# A nanobody against Cas2, mutation by mutation

The starting design is a 116-residue nanobody set against the CRISPR-associated protein Cas2 from Roseobacteraceae. All structures and binding outcomes here are computed predictions, not measurements.

Target: MALFSITYDLVAEKDYDRLTDRLKELDTVKVQLSHWLLSADNSTIEVKDHLAGYIDEDDKLMVIEFSKKPAFTKAFQGTNNWLSRFF

Starting design: QVQLQESGGGLVQPGGSLRLSCAASGDISIFRVMGWYRQSPGKQRELVATISNKGSILHVYSVKGRFTISRENAKNAWYLQMNSLKPEDTGVYYCHAHRRRSPDSWGQGTQVTVSS

Computed backbone of the complex, before any changes:
């Protein structure tokens, strides 16, 4: 199992539900407006290629694997509970 | 609209194997993600595996190491090889595909039953 930070910039007026619905069907938590954490038994490239299938060519997507507990000032509700499963 | 049809489902004993096929009515090179979902009785449909247009494969944790997704562009088809089947793998399996700027394509489903 690995942990990933996923961030994106989607061009306005798009159907944001495509990407966010796919993130919801994986073991994820939304931590900021365009930032999710993911637990998966996959490589960074595999995660990126899967998610990239649901965005357009002018959208930006970054996937970063992490192993240490992230530090933050504020995050959406549920972030601490999700993180406690791994740290 | 590309139509999808599953085949290969059936009844199998625990530890057995099945190979599901998804046949597309058109050129699958238009799809950015191709995959399989399943729905067990009383549960929501869940992702099983995907293969991207770049060939990257994603399997969910519960099936990784037992199931293998593959594709054959020349036959407009992709497959799910299911090994070491368990009763909890029982459900209806749907093939699924996503392309830009169109509704996703879904098959009608094929029943897989793992029972002694």
């Amino acid at each position: 199992m690995a942990l990933f930070s996923i961030t994106y910039d989607l061009v306005a007026e798009k159907d944001y539900d495509r990407l966010t619905d796919r993130l919801k069907e994986l073991d994820t938590v939304k931590v900021q407006l365009s930032h999710w954490l993911l637990s998966a038994d996959n490589s960074t490239i595999e995660v990126k290629d899967h998610l990239a299938g649901y965005i357009d060519e002018d959208d930006k997507l970054m996937v970063i694997e992490f192993s240490k507990k992230p530090a933050f000032t504020k995050a959406f509700q549920g972030t601490n509970n999700w993180l406690s499963r791994f740290f | 609209q590309v139509q999808l049809q599953e085949s290969g489902g059936g009844l199998v004993q625990p530890g057995g194997s099945l190979r599901l096929s998804c046949a597309a009515s058109g050129d699958i090179s238009i799809f950015r993600v191709m995959g399989w979902y399943r729905q067990s009785p009383g549960k929501q449909r869940e992702l099983v595996a995907t293969i991207s247009n770049k060939g990257s494969i994603l399997h969910v944790y519960s099936v990784k190491g037992r199931f293998t997704i593959s594709r054959e562009n020349a036959k407009n088809a992709w497959y799910l090889q299911m090994n070491s089947l368990k009763p909890e793998d029982t459900g209806v399996y749907y093939c699924h595909a996503h392309r830009r700027r169109s509704p996703d394509s879904w098959g009608q489903g094929t029943q897989v039953t793992v029972s002694s």

Residues are numbered sequentially along each chain, without an antibody numbering scheme.

The nanobody lies along the target helix bearing Asp49, His50, Gly53 and Tyr54. CDR1 rests on the latter pair, while CDR2 hydrogen-bonds to the former. The binder's CDR3 arginines reach target Asp56, and its framework residues Tyr37, Tyr61 and Lys64 meet target Glu25, Met1 and Asp41, respectively.

Each variant mutates the binder and is compared with the template, the best design so far.

## 1. Position 101

Arginine 101, in CDR3, forms a salt bridge with target Asp56. Mutating it to proline leaves predicted binding about the same, and the template stays. Proline makes no steady contact, so this bridge seems dispensable, perhaps because binder Arg100 can reach the same aspartate.

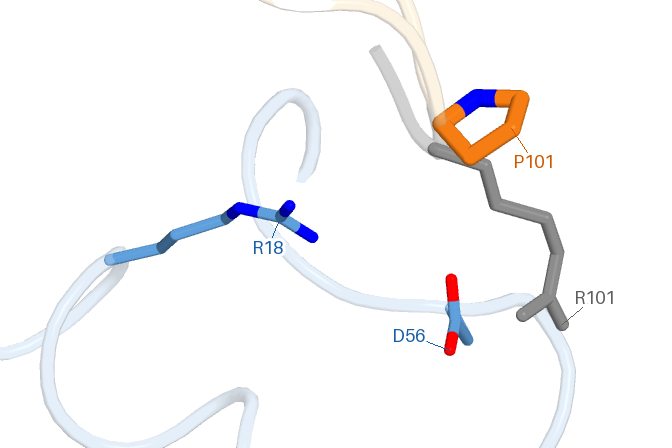
Arginine 101 to proline near target Arg18 and Asp56, with the old side chain gray, the new one orange and target residues blue. Here and below, any dashes link polar atoms that lie close in one sampled model; some don't hold up in repeat predictions, and the text doesn't count them.

## 2. Positions 32, 50 and 56

The mutations are arginine 32 to methionine, threonine 50 to serine and serine 56 to asparagine. The original residues hydrogen-bond, respectively, to the target's Ala52 and Ile55 backbone, His50 and Asp49. This variant scores far below the template and has no reliable docked position. Several polar anchors change together, so none can be singled out.

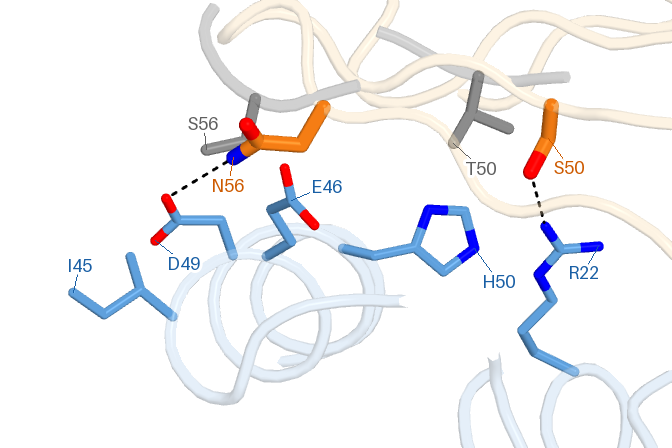
Serine 56 to asparagine and threonine 50 to serine, with target Glu46, Asp49 and His50.

## 3. Positions 52 and 57

In CDR2, serine 52 to asparagine alters a residue resting on target Asp49, and isoleucine 57 to threonine one that grazes target Asn42 and Glu46. The variant scores level with the template, which is kept. Both new residues make only faint contact. Binder Lys64 loses its salt bridge to target Asp41, possibly offset by binder Lys54 moving away from the like-charged target Lys48.

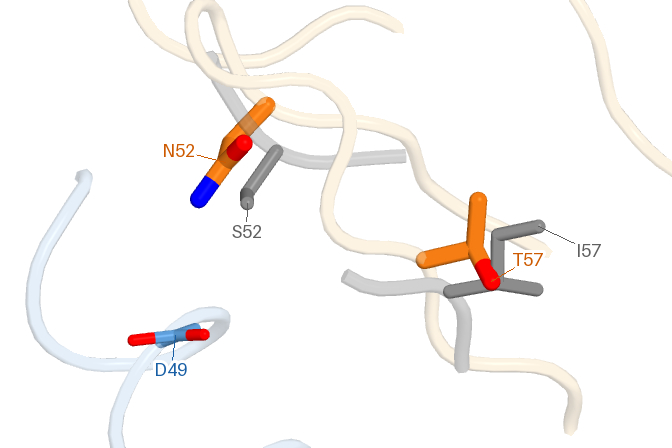
Isoleucine 57 to threonine and serine 52 to asparagine, with target Asp49.

## 4. Position 32

Arginine 32 to tyrosine replaces the CDR1 residue that lies on target Gly53 and hydrogen-bonds to the nearby backbone. The mutation is predicted to diminish binding sharply. Tyrosine still covers Gly53, but binder Arg100 takes over the backbone bonds and gives up target Asp56, while binder Val33 and Ser52 lose packing. The bulky ring may unsettle its neighbors.

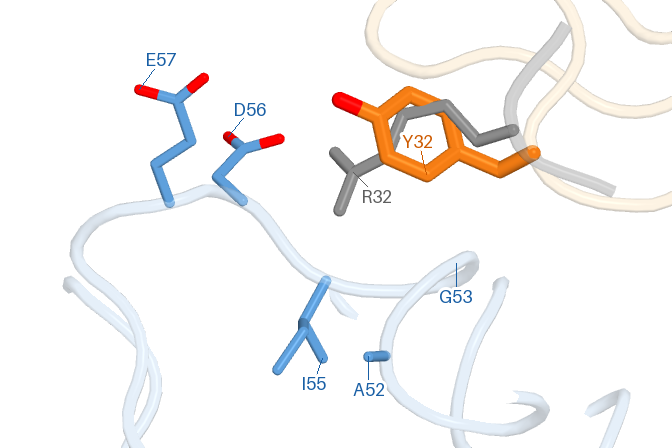
Arginine 32 to tyrosine beside target Ala52, Gly53 and Ile55.

## 5. Positions 50, 56 and 101

Threonine 50 to serine and serine 56 to threonine alter the hydrogen-bond partners of target His50 and Asp49; arginine 101 to lysine alters a partner of Asp56. Predicted binding is far worse, and the complex cannot be placed with confidence. Since position 101 tolerates proline, suspicion falls on the CDR2 pair, where moving a methyl group could spoil a close fit.

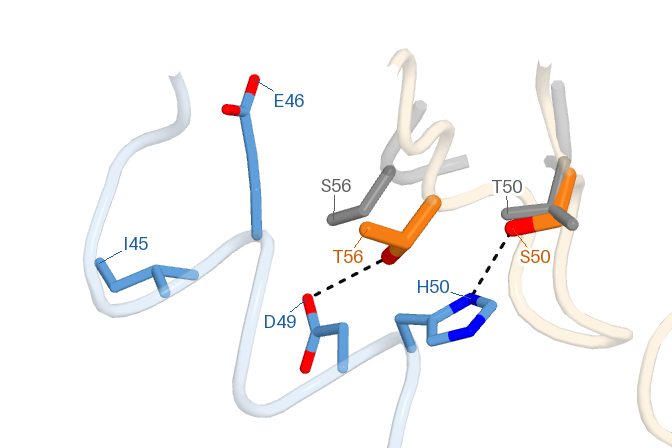
Serine 56 to threonine and threonine 50 to serine, near target Asp49 and His50.

## 6. Positions 50, 96 and 101

This variant combines threonine 50 to asparagine, histidine 96 to phenylalanine and arginine 101 to lysine. The old residues bond to target His50, brush Tyr54 and pair with Asp56, in that order. It scores far below the template. Binder Asn50 still packs on target His50 but bonds to Tyr54 instead, and the other new side chains scarcely reach Cas2. The lost histidine bond may matter, although it is not tested alone.

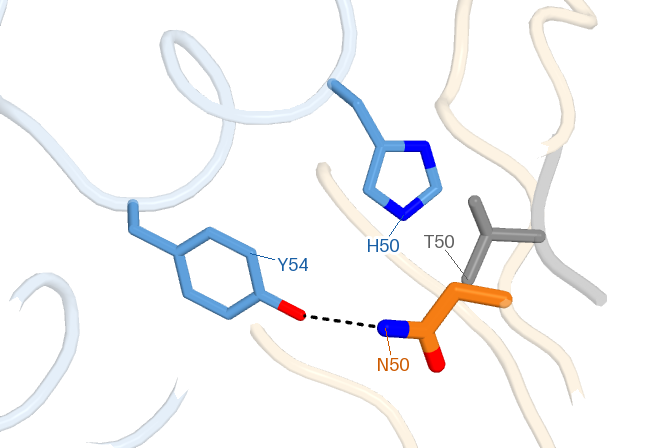
Threonine 50 to asparagine, with target His50 and Tyr54.

## 7. Positions 58 and 100

Leucine 58, which packs on target Asn42 and His50, changes to tyrosine; arginine 100, salt-bridged to target Asp56, changes to glycine. The variant is predicted to bind better and becomes the template.

Tyrosine keeps leucine's contacts and also reaches target Leu26, Ala40 and Val47, a nonpolar patch where loop, strand and helix meet. Glycine only skims target Arg18. Covering the patch plausibly supplies the gain, though either mutation could contribute.

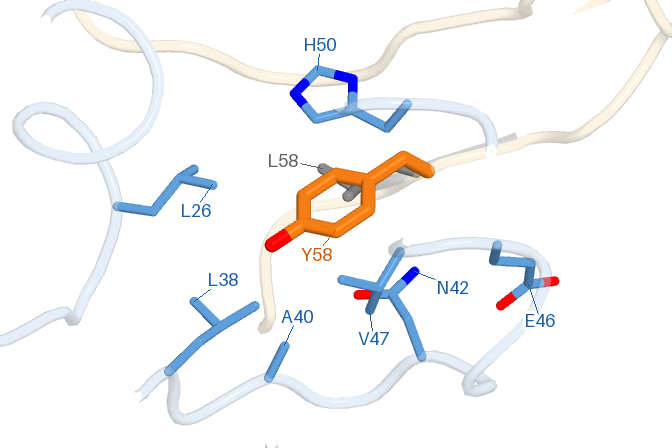
Leucine 58 to tyrosine among target Leu26, Ala40, Asn42, Val47 and His50.

## 8. Position 58

Tyrosine 58 to glutamate exchanges the ring on that patch for a carboxylate. The variant scores far below the template, with no trustworthy binding geometry. Burying a charge against leucine and valine is costly, and the ring's packing is presumably lost as well.

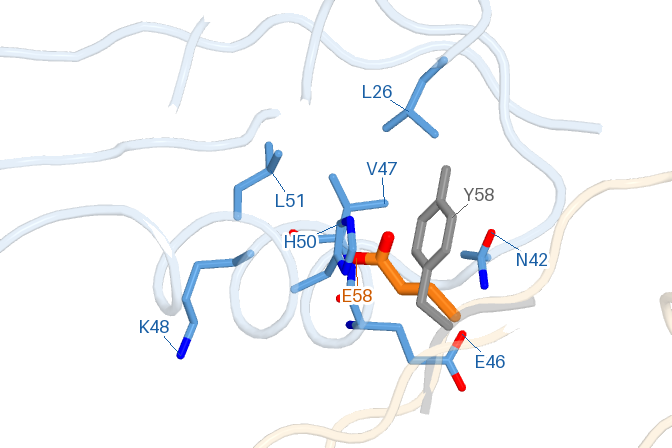
Tyrosine 58 to glutamate, laid onto the earlier design's pose, near target Leu26, Val47 and His50.

## 9. Positions 58, 100 and 101

Tyrosine 58 to leucine and glycine 100 to arginine restore starting residues, at the patch and near target Arg18. Arginine 101 to glycine removes a side chain touching target Lys14 and Asp56. Together they are predicted to diminish binding. Binder Arg100 regains its bridge to Asp56, Gly101 has no lasting contact, and Leu58 reaches only target Asn42 and His50. A salt bridge apparently does not make up for the reduced packing.

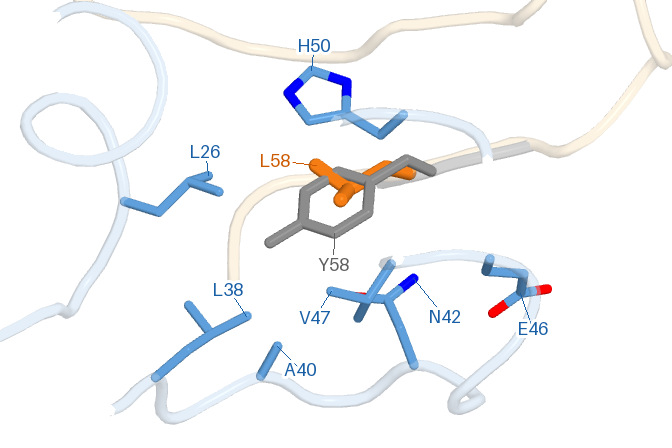
Tyrosine 58 to leucine, with target Leu26, Ala40, Asn42, Val47 and His50.

## 10. Positions 54, 58 and 101

Lysine 54 to arginine, near target Lys48, accompanies tyrosine 58 to serine, on the patch, and arginine 101 to lysine, at target Asp56. The variant is predicted to bind far worse and finds no convincing placement. The outer mutations conserve charge, making serine, too small to cover the patch, the likeliest cause.

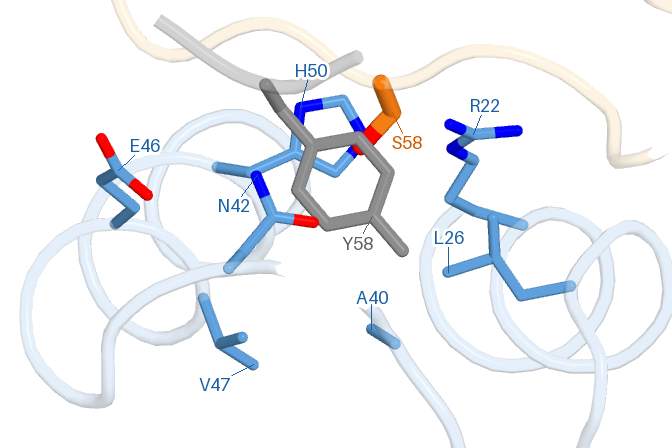
Tyrosine 58 to serine, with target Leu26, Ala40, Val47 and His50.

## 11. Positions 33 and 98

Valine 33 to leucine enlarges a residue lying on target Gly53 and Tyr54. Histidine 98 to asparagine replaces one that packs on target Arg18 and Tyr54 and hydrogen-bonds to the arginine. The score falls far below the template's.

Leucine adds contact with target His50, but asparagine keeps only Tyr54. Binder Arg32 and Tyr37 lose packing, while the CDR3 backbone forms new hydrogen bonds. The interface seems to shift, and either mutation could be responsible.

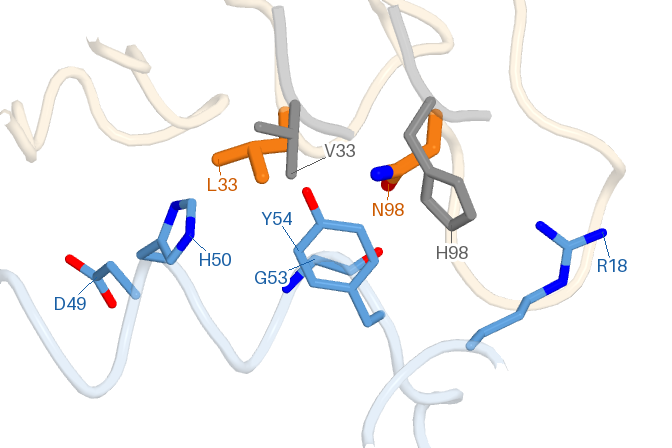
Valine 33 to leucine and histidine 98 to asparagine, with target Arg18, His50, Gly53 and Tyr54.

## 12. Position 57

Isoleucine 57 lies at the fringe of the interface, just grazing target Asn42 and Glu46. Its mutation to asparagine is predicted to boost binding and is carried forward. Asparagine touches the same residues just as lightly, so the contacts do not explain the gain.

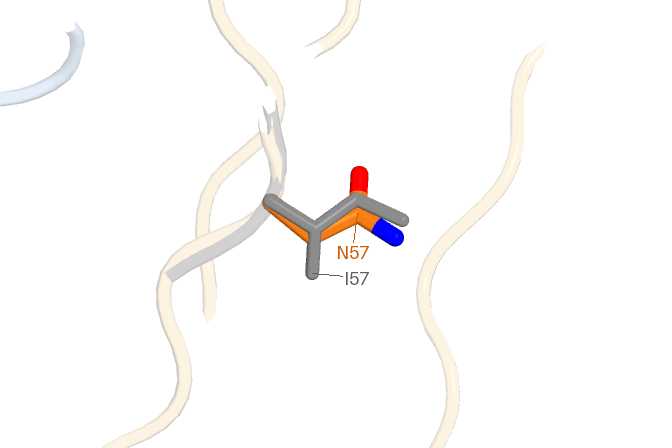
Isoleucine 57 to asparagine, with no target residue close enough to be drawn.

## 13. Positions 57, 58 and 59

Adjacent CDR2 residues change together: asparagine 57 to threonine at the fringe, tyrosine 58 to phenylalanine on the patch, and histidine 59 to threonine, where the binder backbone hydrogen-bonds to target Asn42. The variant scores above the template and replaces it.

Phenylalanine covers the patch, including target Ala40, so the tyrosine hydroxyl appears unnecessary. Position 57 stays peripheral, the backbone bond persists, and binder Lys64 gains a hydrogen bond to target Asn42. The credit cannot be divided among the mutations.

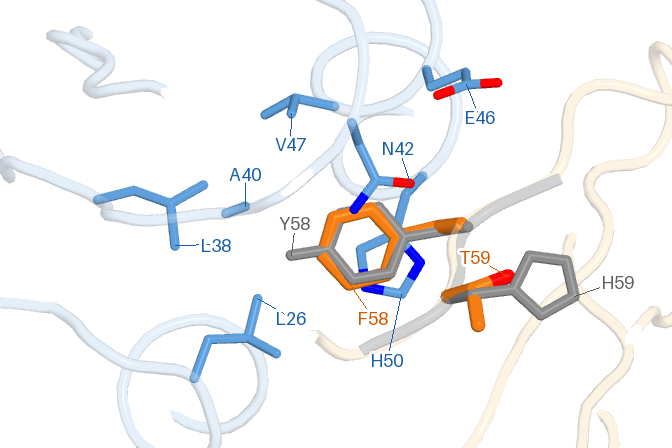
Tyrosine 58 to phenylalanine and histidine 59 to threonine, near target Leu26, Ala40, Asn42, Val47 and His50.

## 14. Positions 33, 58 and 59

The mutations are valine 33 to isoleucine, over target Gly53 and Tyr54; phenylalanine 58 to tyrosine, on the patch; and threonine 59 to valine, beside target Asn42. Predicted binding hardly moves, and the template stands. Isoleucine adds contact with target His50, tyrosine covers the same surface, and valine keeps the backbone bond, which needs no polar side chain.

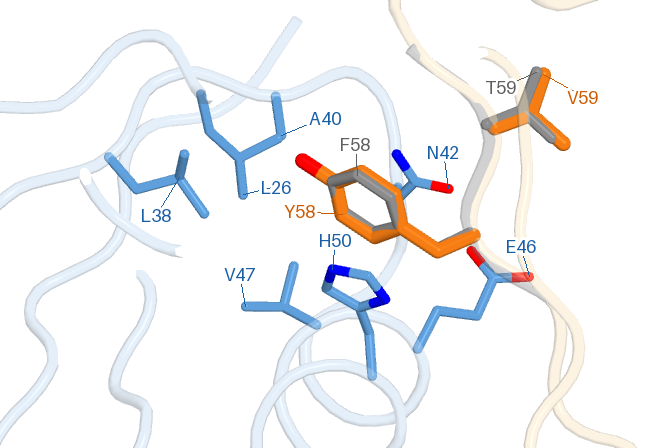
Phenylalanine 58 to tyrosine and threonine 59 to valine, near target Leu26, Asn42, Val47 and His50.

## 15. Position 101

Arginine 101 pairs with target Asp56 but also lies near the positive Lys14 and Arg18. With this arginine mutated to tryptophan, the variant scores on a par with the template and is not adopted. The indole packs on all of these residues and on target Asp15, and hydrogen-bonds to Asp56. The new packing may merely balance the lost salt bridge.

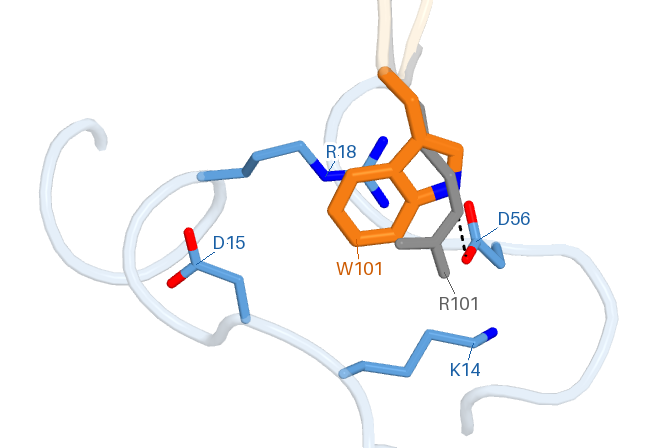
Arginine 101 to tryptophan among target Lys14, Asp15, Arg18 and Asp56.

## 16. Positions 57 and 58

Threonine 57 to serine trims the fringe residue, and phenylalanine 58 to valine shortens the side chain on the patch. The variant is predicted to bind far worse. Valine reaches only target His50. The backbone bond to target Asn42 passes from binder position 59 to 57, and binder Lys64 loses its bond there. The loop probably resettles without the ring to hold it.

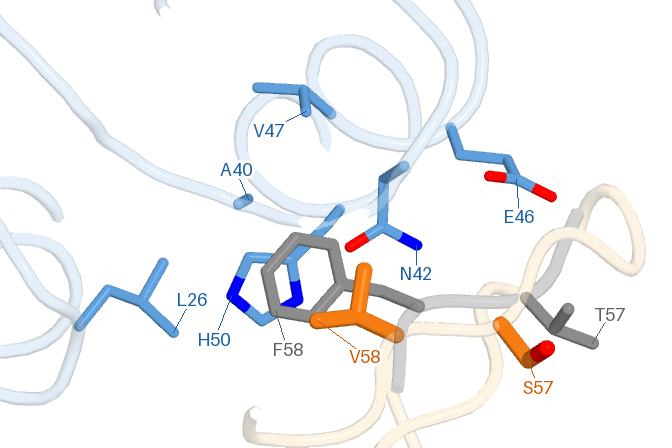
Phenylalanine 58 to valine and threonine 57 to serine, with target Leu26, Asn42, Val47 and His50.

## 17. Positions 57 and 58

The same fringe and patch residues now undergo threonine 57 to isoleucine and phenylalanine 58 to isoleucine. This variant scores below the template. Binder Ile58 touches target Asn42 and His50 but misses Leu26, Ala40 and Val47, and the backbone bond again moves to position 57. Hydrophobicity alone seems insufficient without the reach of a ring.

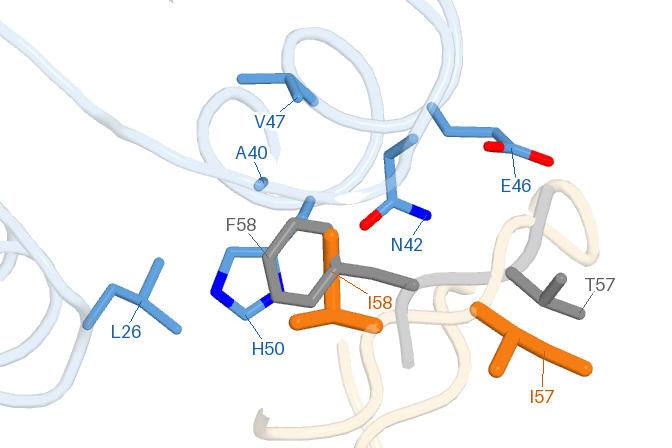
Phenylalanine 58 and threonine 57 each to isoleucine, with target Leu26, Asn42, Val47 and His50.

## 18. Position 57

Threonine 57 to glutamate introduces a negative charge where the binder skims target Asn42 and Glu46. Predicted binding is essentially unchanged, so threonine stays. Glutamate makes equally slight contact and probably remains in water, clear of the target's carboxylate.

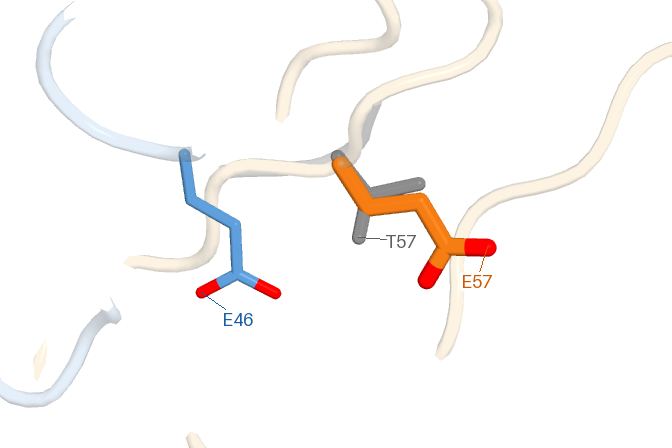
Threonine 57 to glutamate, with target Glu46.

## 19. Position 32

Arginine 32 to proline replaces a residue that, in this template, packs on target Gly53 without its initial backbone bonds. The variant scores about even with the template, which is retained. Proline also rests on Gly53, and binder His98 gains a hydrogen bond to target Arg18. A compact residue apparently suffices here, although tyrosine fares badly in the starting design.

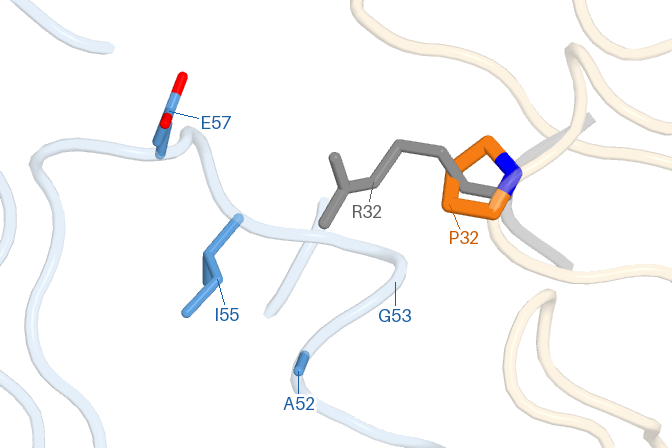
Arginine 32 to proline beside target Ala52, Gly53 and Ile55.

## The best design and what Cas2 favors

Variant 13 is the best overall and is predicted to bind far better than the start, with a confidently modelled interface. It carries isoleucine 57 to threonine, leucine 58 to phenylalanine, histidine 59 to threonine and arginine 100 to glycine.

Final design: QVQLQESGGGLVQPGGSLRLSCAASGDISIFRVMGWYRQSPGKQRELVATISNKGSTFTVYSVKGRFTISRENAKNAWYLQMNSLKPEDTGVYYCHAHRGRSPDSWGQGTQVTVSS

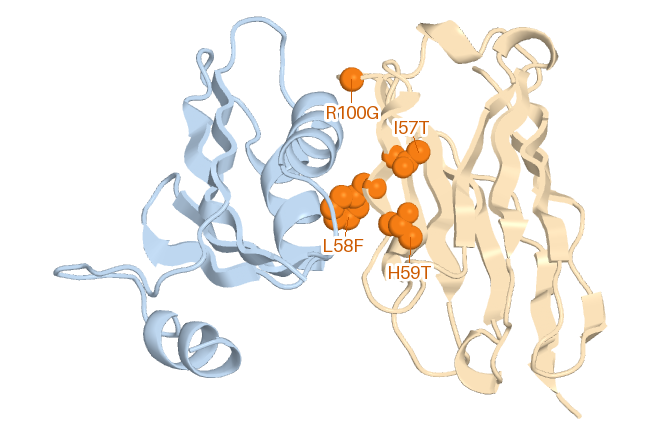
The final complex, with the target pale blue, the binder pale orange and side chains that differ from the start as orange spheres.

Above all, the predictions favor phenylalanine or tyrosine at binder position 58, spanning target Leu26, Ala40, Asn42, Val47 and His50. Every variant that trades this ring for an aliphatic, small polar or acidic residue scores lower.

They also favor keeping the binder's small hydroxyl residues Thr50 and Ser56, bonded to target His50 and Asp49, and its His98, against target Arg18 and Tyr54, though these are changed only in combination. Binder position 33 suits valine or isoleucine over target Gly53 and Tyr54. The unmutated framework residues Tyr37, Tyr61 and Lys64 complete the interface.

There is more freedom at binder position 57, which accepts polar or acidic residues; at 59, which binds through its backbone; and at 100 and 101, where neither salt bridge appears essential by itself. The predictions argue against tyrosine at position 32, disturbing the CDR2 hydrogen bonds and, most consistently, leaving the target's nonpolar patch without a ring.